The binder covers a broad face of a B12-binding domain-containing protein: a helix bearing both nonpolar and charged side chains, the strand and loop beside it, and a pocket lined with leucines and glycines. The starting design is a 65-residue minibinder that meets this surface with two helices and a long C-terminal tail. Nothing here has been made or tested; the structures and binding effects are all computed.

Target sequence: MSEGKSLEPGKNQSLFNERPIKILLAKPGIDGHDRGILVLAKAFRDAGMEVIYAGLLPTPEQVVDTAINEDVDVVALSLLNGAHMTVFKKVADLMKEKGVKDIAIVGGGTIPDADKPKLERMGISGNYGPGTQISVIIDHIRKRAEEVRKLKSAGQ

Starting binder: PPRKFESFDAFYASYRRRRREVVDLIEREGPDSEEAKRAIRRFDREALEELDGVELEEEMLRAAF

A model of the two together, with the target as the first chain:
């Protein structure tokens, strides 16, 4: 007689004990490269996140309003058209203007290495490029969500 | 239930067709019209629902953004 292992510890127990990470995944502005962001959306859903997708030409204002109205943990921004410094900064500035401190901003796309420290100083982390393993991006999102959830709890 | 696709590529072809239809609507009615806003919300929501039924292949697990 063998006692079969009927349960797999880890991921299944995490899902039972935590509310899903809520993430707004957006490609703001005029960037028609949307195949990759859809793969990210599916991968994030498969990882157990609650995903809001803003793929059809959102403005930075619309991204920020949605993030606040939905009380997301993370806003993930993706651009491949070279406008990331202007557009990501506008999102970060709008969050700051509205006094929002408990939503993380994660960047990605075609981002030159020289731009990454500048984005980090604006509060925009990750800034991953094409070819990055999606698991690396997911782990970063989980870290940032945990950080901002502590802020939500502390201020409540 | 959402439409099930045989592959990500089949989903993406359908998605691009529907995206063009919504963009055409936005061009006709303006992005601030209630019809355009409803169409955008429906389009984004349906894309996520359809993605639930799509399996990712291993080579897709690197970000392309």
């Amino acid at each position: 007689m063998s006692e079969g292992k009927s349960l797999e510890p880890g991921k299944n127990q995490s899902l039972f004990n935590e509310r899903p990470i809520k993430i707004l995944l957006a490609k703001p502005g005029i960037d028609g490269h949307d195949r990759g962001i859809l793969v990210l959306a599916k991968a994030f859903r498969d990882a157990g996140m609650e995903v809001i997708y803003a793929g059809l030409l959102p403005t930075p204002e619309q991204v920020v309003d949605t993030a606040i109205n939905e009380d997301v943990d993370v806003v993930a921004l993706s651009l491949l058209n070279g406008a990331h410094m202007t557009v990501f900064k506008k999102v970060a500035d709008l969050m700051k203007e509205k006094g929002v401190k408990d939503i993380a901003i994660v960047g990605g796309g075609t981002i030159p290495d020289a731009d990454k420290p500048k984005l980090e100083r604006m509060g925009i982390s990750g800034n991953y490029g094409p070819g990055t393993q999606i698991s690396v991006i997911i782990d970063h999102i989980r870290k940032r969500a945990e950080e901002v959830r502590k802020l939500k709890s502390a201020g409540q | 239930p959402p439409r099930k696709f045989e592959s990500f590529d089949a989903f993406y072809a359908s998605y691009r067709r529907r995206r063009r239809e919504v963009v055409d609507l936005i061009e006709r009615e303006g992005p601030d019209s209630e019809e355009a806003k409803r169409a955008i919300r429906r389009f984004d929501r349906e894309a996520l629902e359809e993605l639930d039924g799509v399996e990712l292949e291993e080579e897709m697990l690197r970000a392309a953004f």

## Step 1: Y12W

Y12, on the binder's first helix, hydrogen-bonds to target D34 and rests against D34, R35 and L38. The Y12W variant shows essentially unchanged predicted binding, so the starting design stays. Tryptophan covers the same three residues without the hydrogen bond, and binder R16 loses its salt bridge to target D34. Aromatic packing may matter more here than the hydroxyl does.

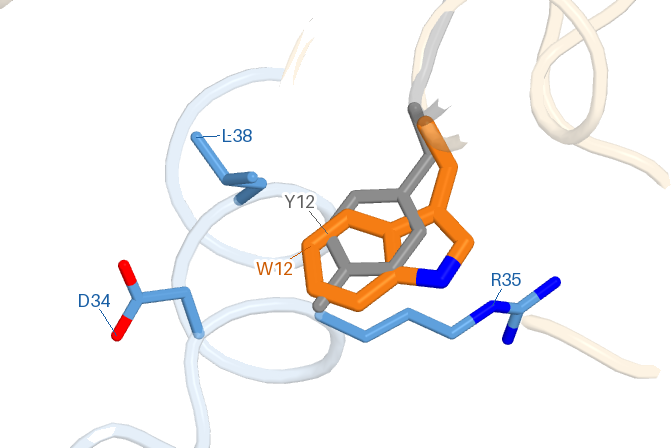
Y12W, with the old side chain in gray, the new one in orange, and target D34, R35 and L38 in blue. Only one of the repeated predictions is pictured each time, with dashes for its possible hydrogen bonds; the description keeps to bonds found in a majority of the models.

## Step 2: F65S

The binder's last residue, F65, fills the target pocket around L40, L80, Y128 and I137, its backbone hydrogen-bonding to target K27 and S78. Introducing F65S leaves predicted affinity about the same, and it is not kept. Serine only grazes target G131, while binder D44 gains hydrogen bonds to the backbone of target G55 and L56. These may compensate, or the pocket may contribute less than it appears to.

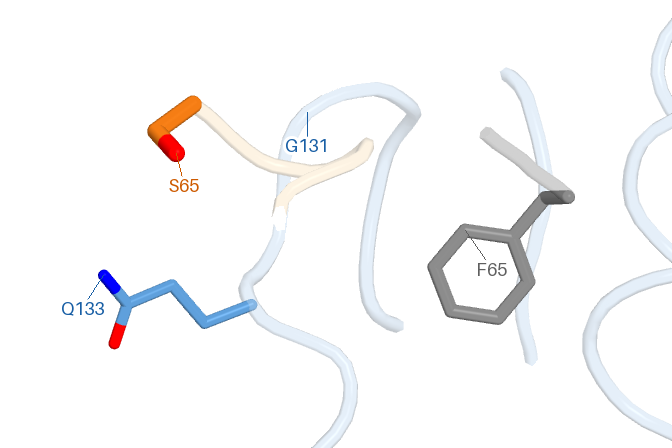
F65S near target G131 and Q133, with the old binder overlaid on the new pose.

## Step 3: L56D+A63W

In the binder's tail, L56 lies against target V39, K42 and A43, and A63 pairs backbone to backbone with target G131 and T132. In a word, the prediction for L56D+A63W is worse. The aspartate finds no stable partner, and the tryptophan contacts target G36, L40, G129 and I137 in place of the old pairing. Binder M60 moves onto target V39 and K42, but binder L51 and D52 lose their backbone hydrogen bonds to K42. Either mutation could be responsible.

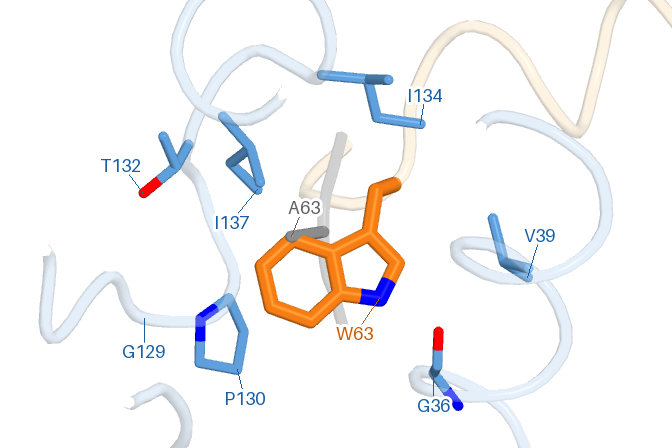
A63W among target G36, V39, G129, P130, T132, I134 and I137.

## Step 4: L56Y

This time binder L56, which covers target V39, K42 and A43, changes alone. The thing to know about L56Y is that it weakens the modelled interaction. Tyrosine stays on target K42 and adds a hydrogen bond to target D46, but leaves V39 and A43. The polar gain apparently does not repay the loss of that nonpolar patch.

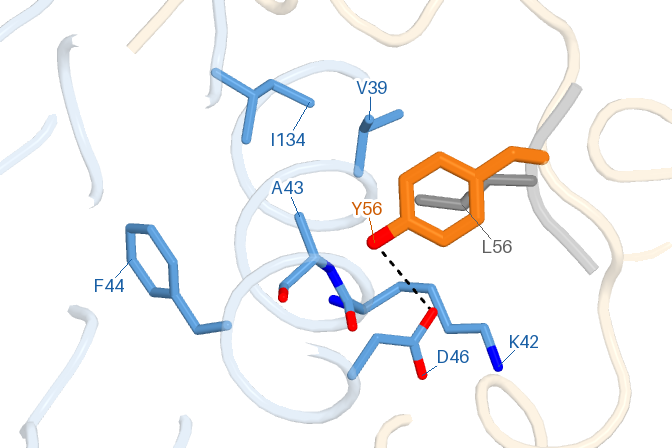
L56Y beside target V39, K42, A43, F44, D46 and I134.

## Step 5: Y12K

Lysine replaces binder Y12, the ring lying across target D34, R35 and L38. The Y12K variant shows sharply reduced predicted binding. Lysine touches only target R35, bringing two positive charges together, and binder D9 loses its salt bridge to that arginine. Since tryptophan is tolerated, repulsion and lost packing are likelier causes than the missing hydroxyl.

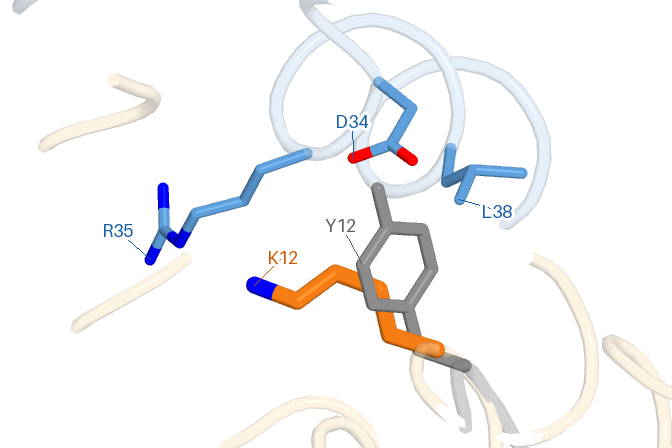
Y12K with target D34, R35 and L38.

## Step 6: L51V

L51, on the binder's second helix, touches target L38 and K42 and makes a backbone hydrogen bond to K42. Introducing L51V leaves computed affinity roughly where it was, so leucine stays. Valine keeps both packing contacts, which may be enough, though the hydrogen bond goes. Elsewhere, binder D44 gains a bond to the backbone of target L56, binder D52 nears the like-charged target D46, and binder R16 loses its salt bridge.

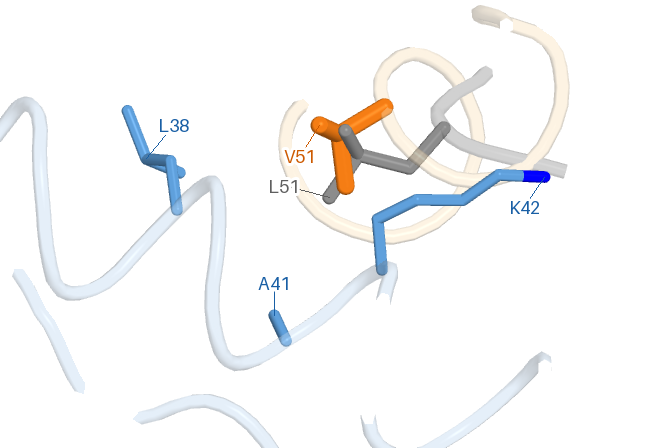
L51V next to target L38, A41 and K42.

## Step 7: R19V

R19, on the binder's first helix, forms a salt bridge with target D34 and leans on target L56. Summed up in a word, the predicted effect of R19V is neutral, and arginine stays. Valine scarcely reaches either partner, which suggests that this salt bridge is dispensable in the starting design, where binder R16 also pairs with D34.

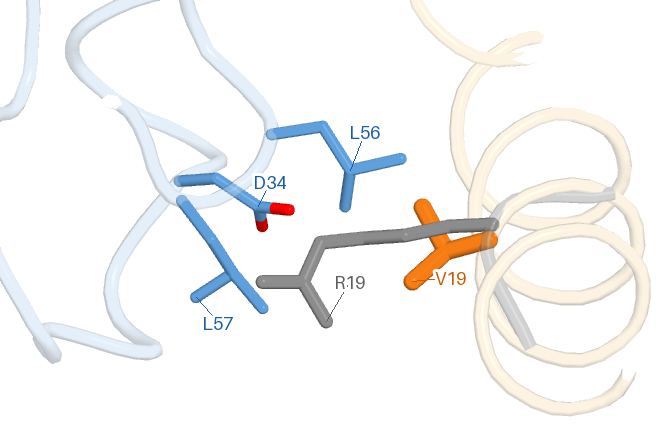
R19V with target D34, L56 and L57.

## Step 8: F65P

Proline replaces binder F65, the occupant of the target's leucine- and glycine-lined pocket. The main point about F65P is that it leaves the modelled interaction about as strong as before, and it is not adopted. Proline rests on target G36, and binder A64 gains a backbone hydrogen bond with target G131. Two dissimilar replacements now suggest that the terminal ring is not essential.

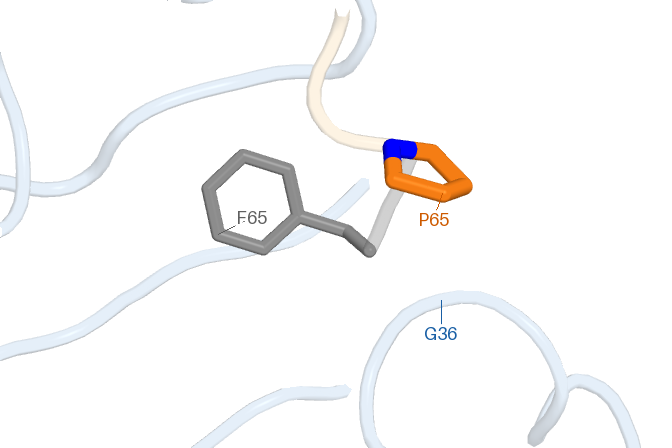
F65P near target G36, with the old binder overlaid on the new pose.

## Step 9: D44A

D44, on the binder's second helix, sits against target Y53 with no salt bridge. The D44A variant shows improved predicted binding and becomes the best design so far. Alanine keeps the Y53 contact, while binder R16 loses its salt bridge to target D34. A methyl group plausibly suits this aromatic surface because it avoids the cost of stripping water from a carboxylate.

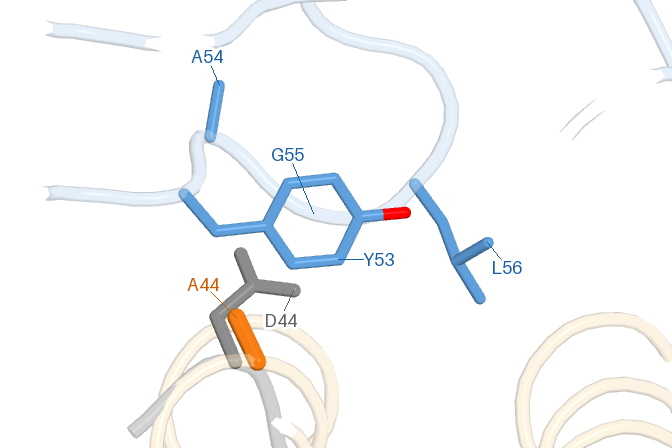
D44A beside target Y53, A54, G55 and L56.

## Step 10: D52L

Binder D52, near the end of the second helix, makes a salt bridge with target R45 and a backbone hydrogen bond to target K42. Introducing D52L into the D44A design decreases its predicted affinity. Leucine keeps the backbone bond and lies against R45, but binder L48 loses its own backbone bond to that arginine. Nonpolar contact seems a poor substitute for the charge pair.

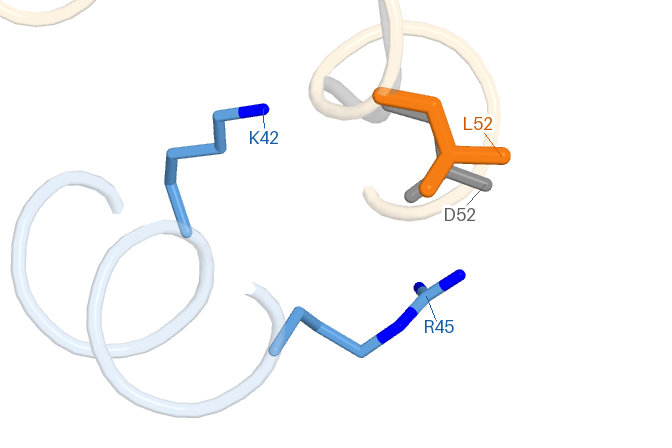
D52L with target K42 and R45.

## Step 11: E46D+E58P

Neither E46 in the binder's second helix nor E58 in its tail holds a lasting contact with the target. In a word, E46D+E58P is predicted to be better, and both mutations join D44A in the best design so far. The new residues make no stable contact either, so contacts do not explain the gain. Proline might stiffen the tail, but neither mutation is tried alone.

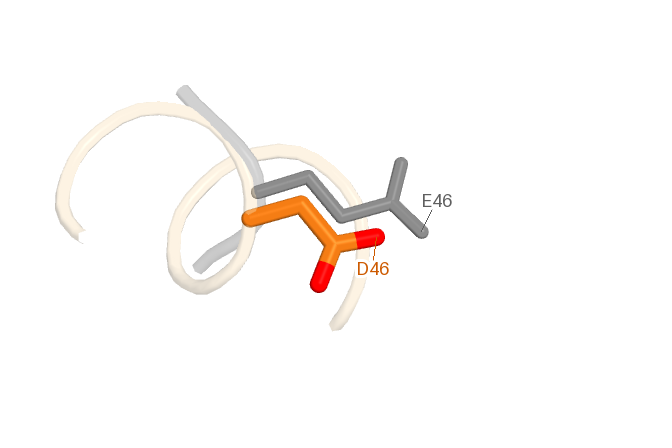
E46D, with no target residue close enough to draw.

## Step 12: F43L

F43, on the binder's second helix, presses against target L56. The thing to know about F43L is that it strengthens the modelled interaction, so it is carried forward. Leucine keeps the same partner, while binder Y15 loses its hydrogen bond to target Y53. The smaller side chain may fit more comfortably, though the contacts offer no clear reason.

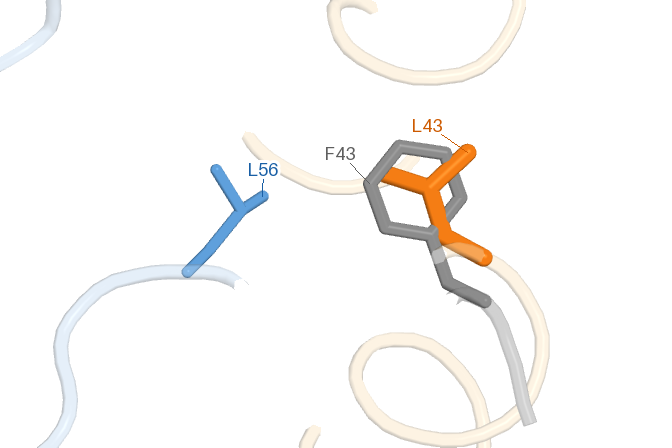
F43L against target L56.

## Step 13: E49V

Binder E49, also on the second helix, has no consistent partner on the target. The E49V variant shows about the same predicted binding as the best design so far and is set aside. Valine finds no partner either, and binder L48 slips off target I52 at no apparent cost.

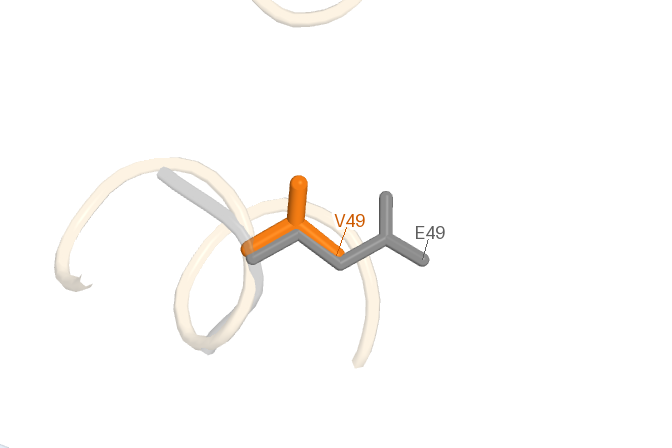
E49V, with no target residue near enough to show.

## Step 14: L56Y+A63S

Binder L56 covers target V39, K42 and A43, while binder A63 pairs with the backbone of target G131 and T132. Introducing L56Y+A63S greatly decreases predicted affinity. Tyrosine touches target K42 and D46, again leaving the nonpolar patch. Serine holds only target T132, and binder R62 loses its contacts with target G131 and Q133. L56Y is already unfavorable alone; a loosened tail may add to that, but the effect of A63S is not isolated.

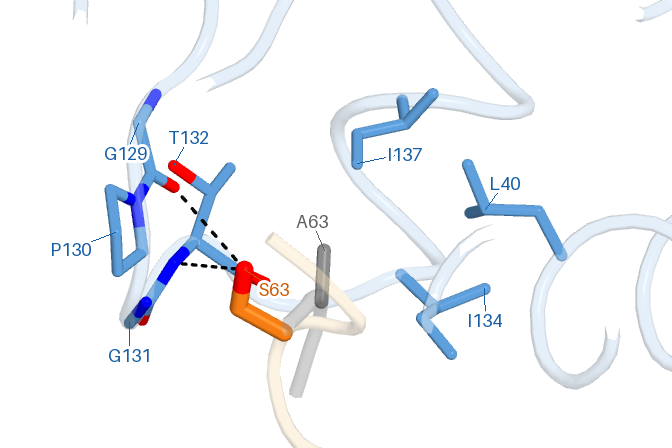
A63S among target L40, G129, P130, G131, T132, I134 and I137.

## Step 15: P31L

P31 lies in the loop between the binder's helices, without a stable target contact. The one-word prediction for P31L is neutral, and proline stays. Leucine does reach target L57, but this contact is perhaps too peripheral to matter.

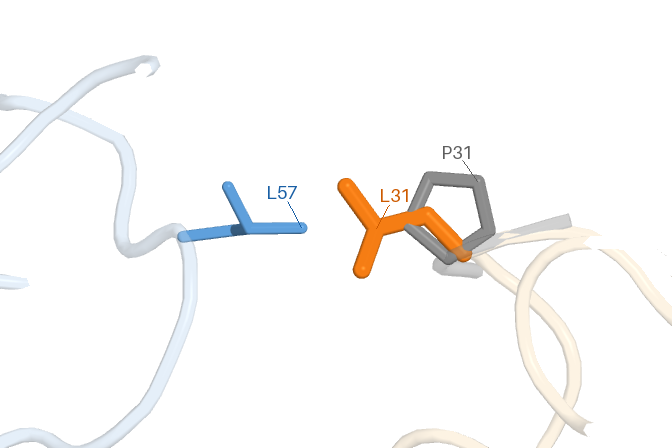
P31L near target L57.

## Step 16: R19I+D52A

Binder R19 touches target L56 and forms a salt bridge with target D34, and binder D52 forms another with target R45. What stands out about R19I+D52A is that it severely weakens the modelled interaction. Isoleucine keeps only target L56, and alanine only the backbone bond to target K42. Losing both charge pairs is a likely cause. The earlier single mutations hint that D52 matters more, but this step cannot divide the effect.

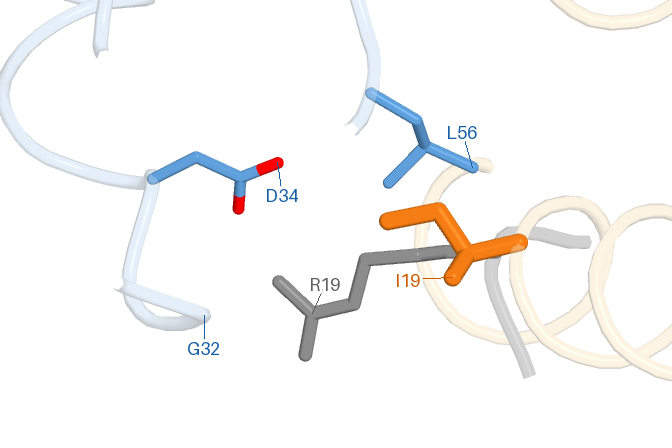
R19I with target G32, D34 and L56.

## Step 17: G53T

G53 ends the binder's second helix and has no lasting contact with the target. The G53T variant shows essentially unchanged predicted binding and is not kept. Threonine gains no partner, binder L48 leaves target I52, and binder D52 loses its backbone bond to target K42, losses that appear tolerable.

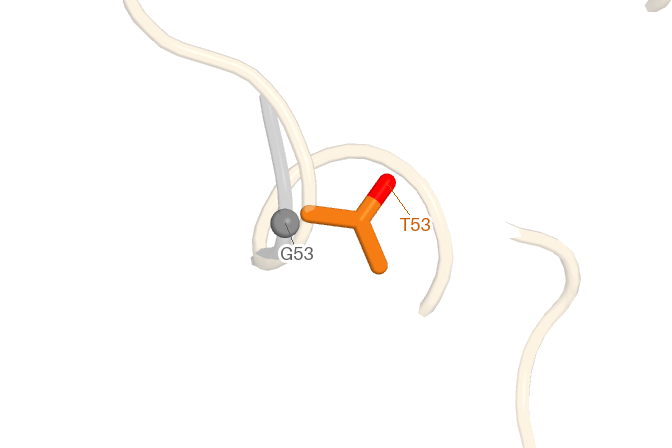
G53T, with no target residue within drawing range.

## The resulting design

The best design overall is D44A+F43L+E46D+E58P. It is predicted to bind far better than the starting design, and its interface is modelled with confidence.

Final binder: PPRKFESFDAFYASYRRRRREVVDLIEREGPDSEEAKRAIRRLARDALEELDGVELEPEMLRAAF

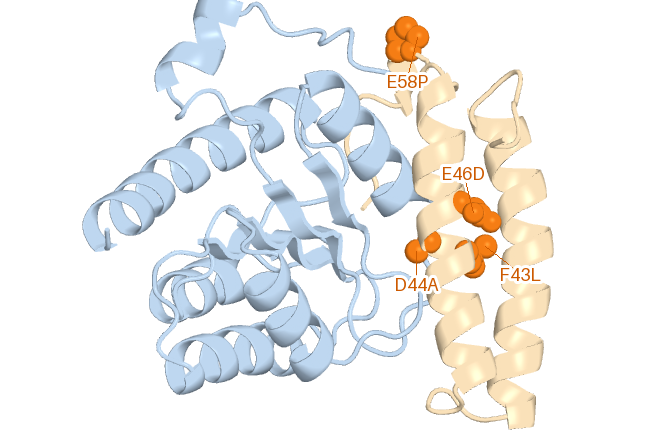
The final complex, with the target in pale blue, the binder in pale orange, and the mutated side chains as orange spheres.

## What the target wants

Along the target helix, the predictions favor an aromatic residue at binder position 12, beside the unvaried F8, F11 and Y15 that surround target L38. They also favor an acid at position 52 facing target R45, and leucine at position 56 over target V39 and A43. Against target Y53 and L56, modest nonpolar side chains do best among those tried: alanine at binder position 44 and leucine at 43. The binder's tail is held by backbone pairing through L61 and A63, whereas its F65 is replaceable despite extensive contacts. Binder D46 and P58 are favored as a pair, for reasons the interface does not reveal.

The predictions argue against a positive charge at binder position 12 beside target R35, against tyrosine at binder position 56 or changing 56 and 63 together, and against giving up the salt bridge at position 52, especially along with the one at position 19.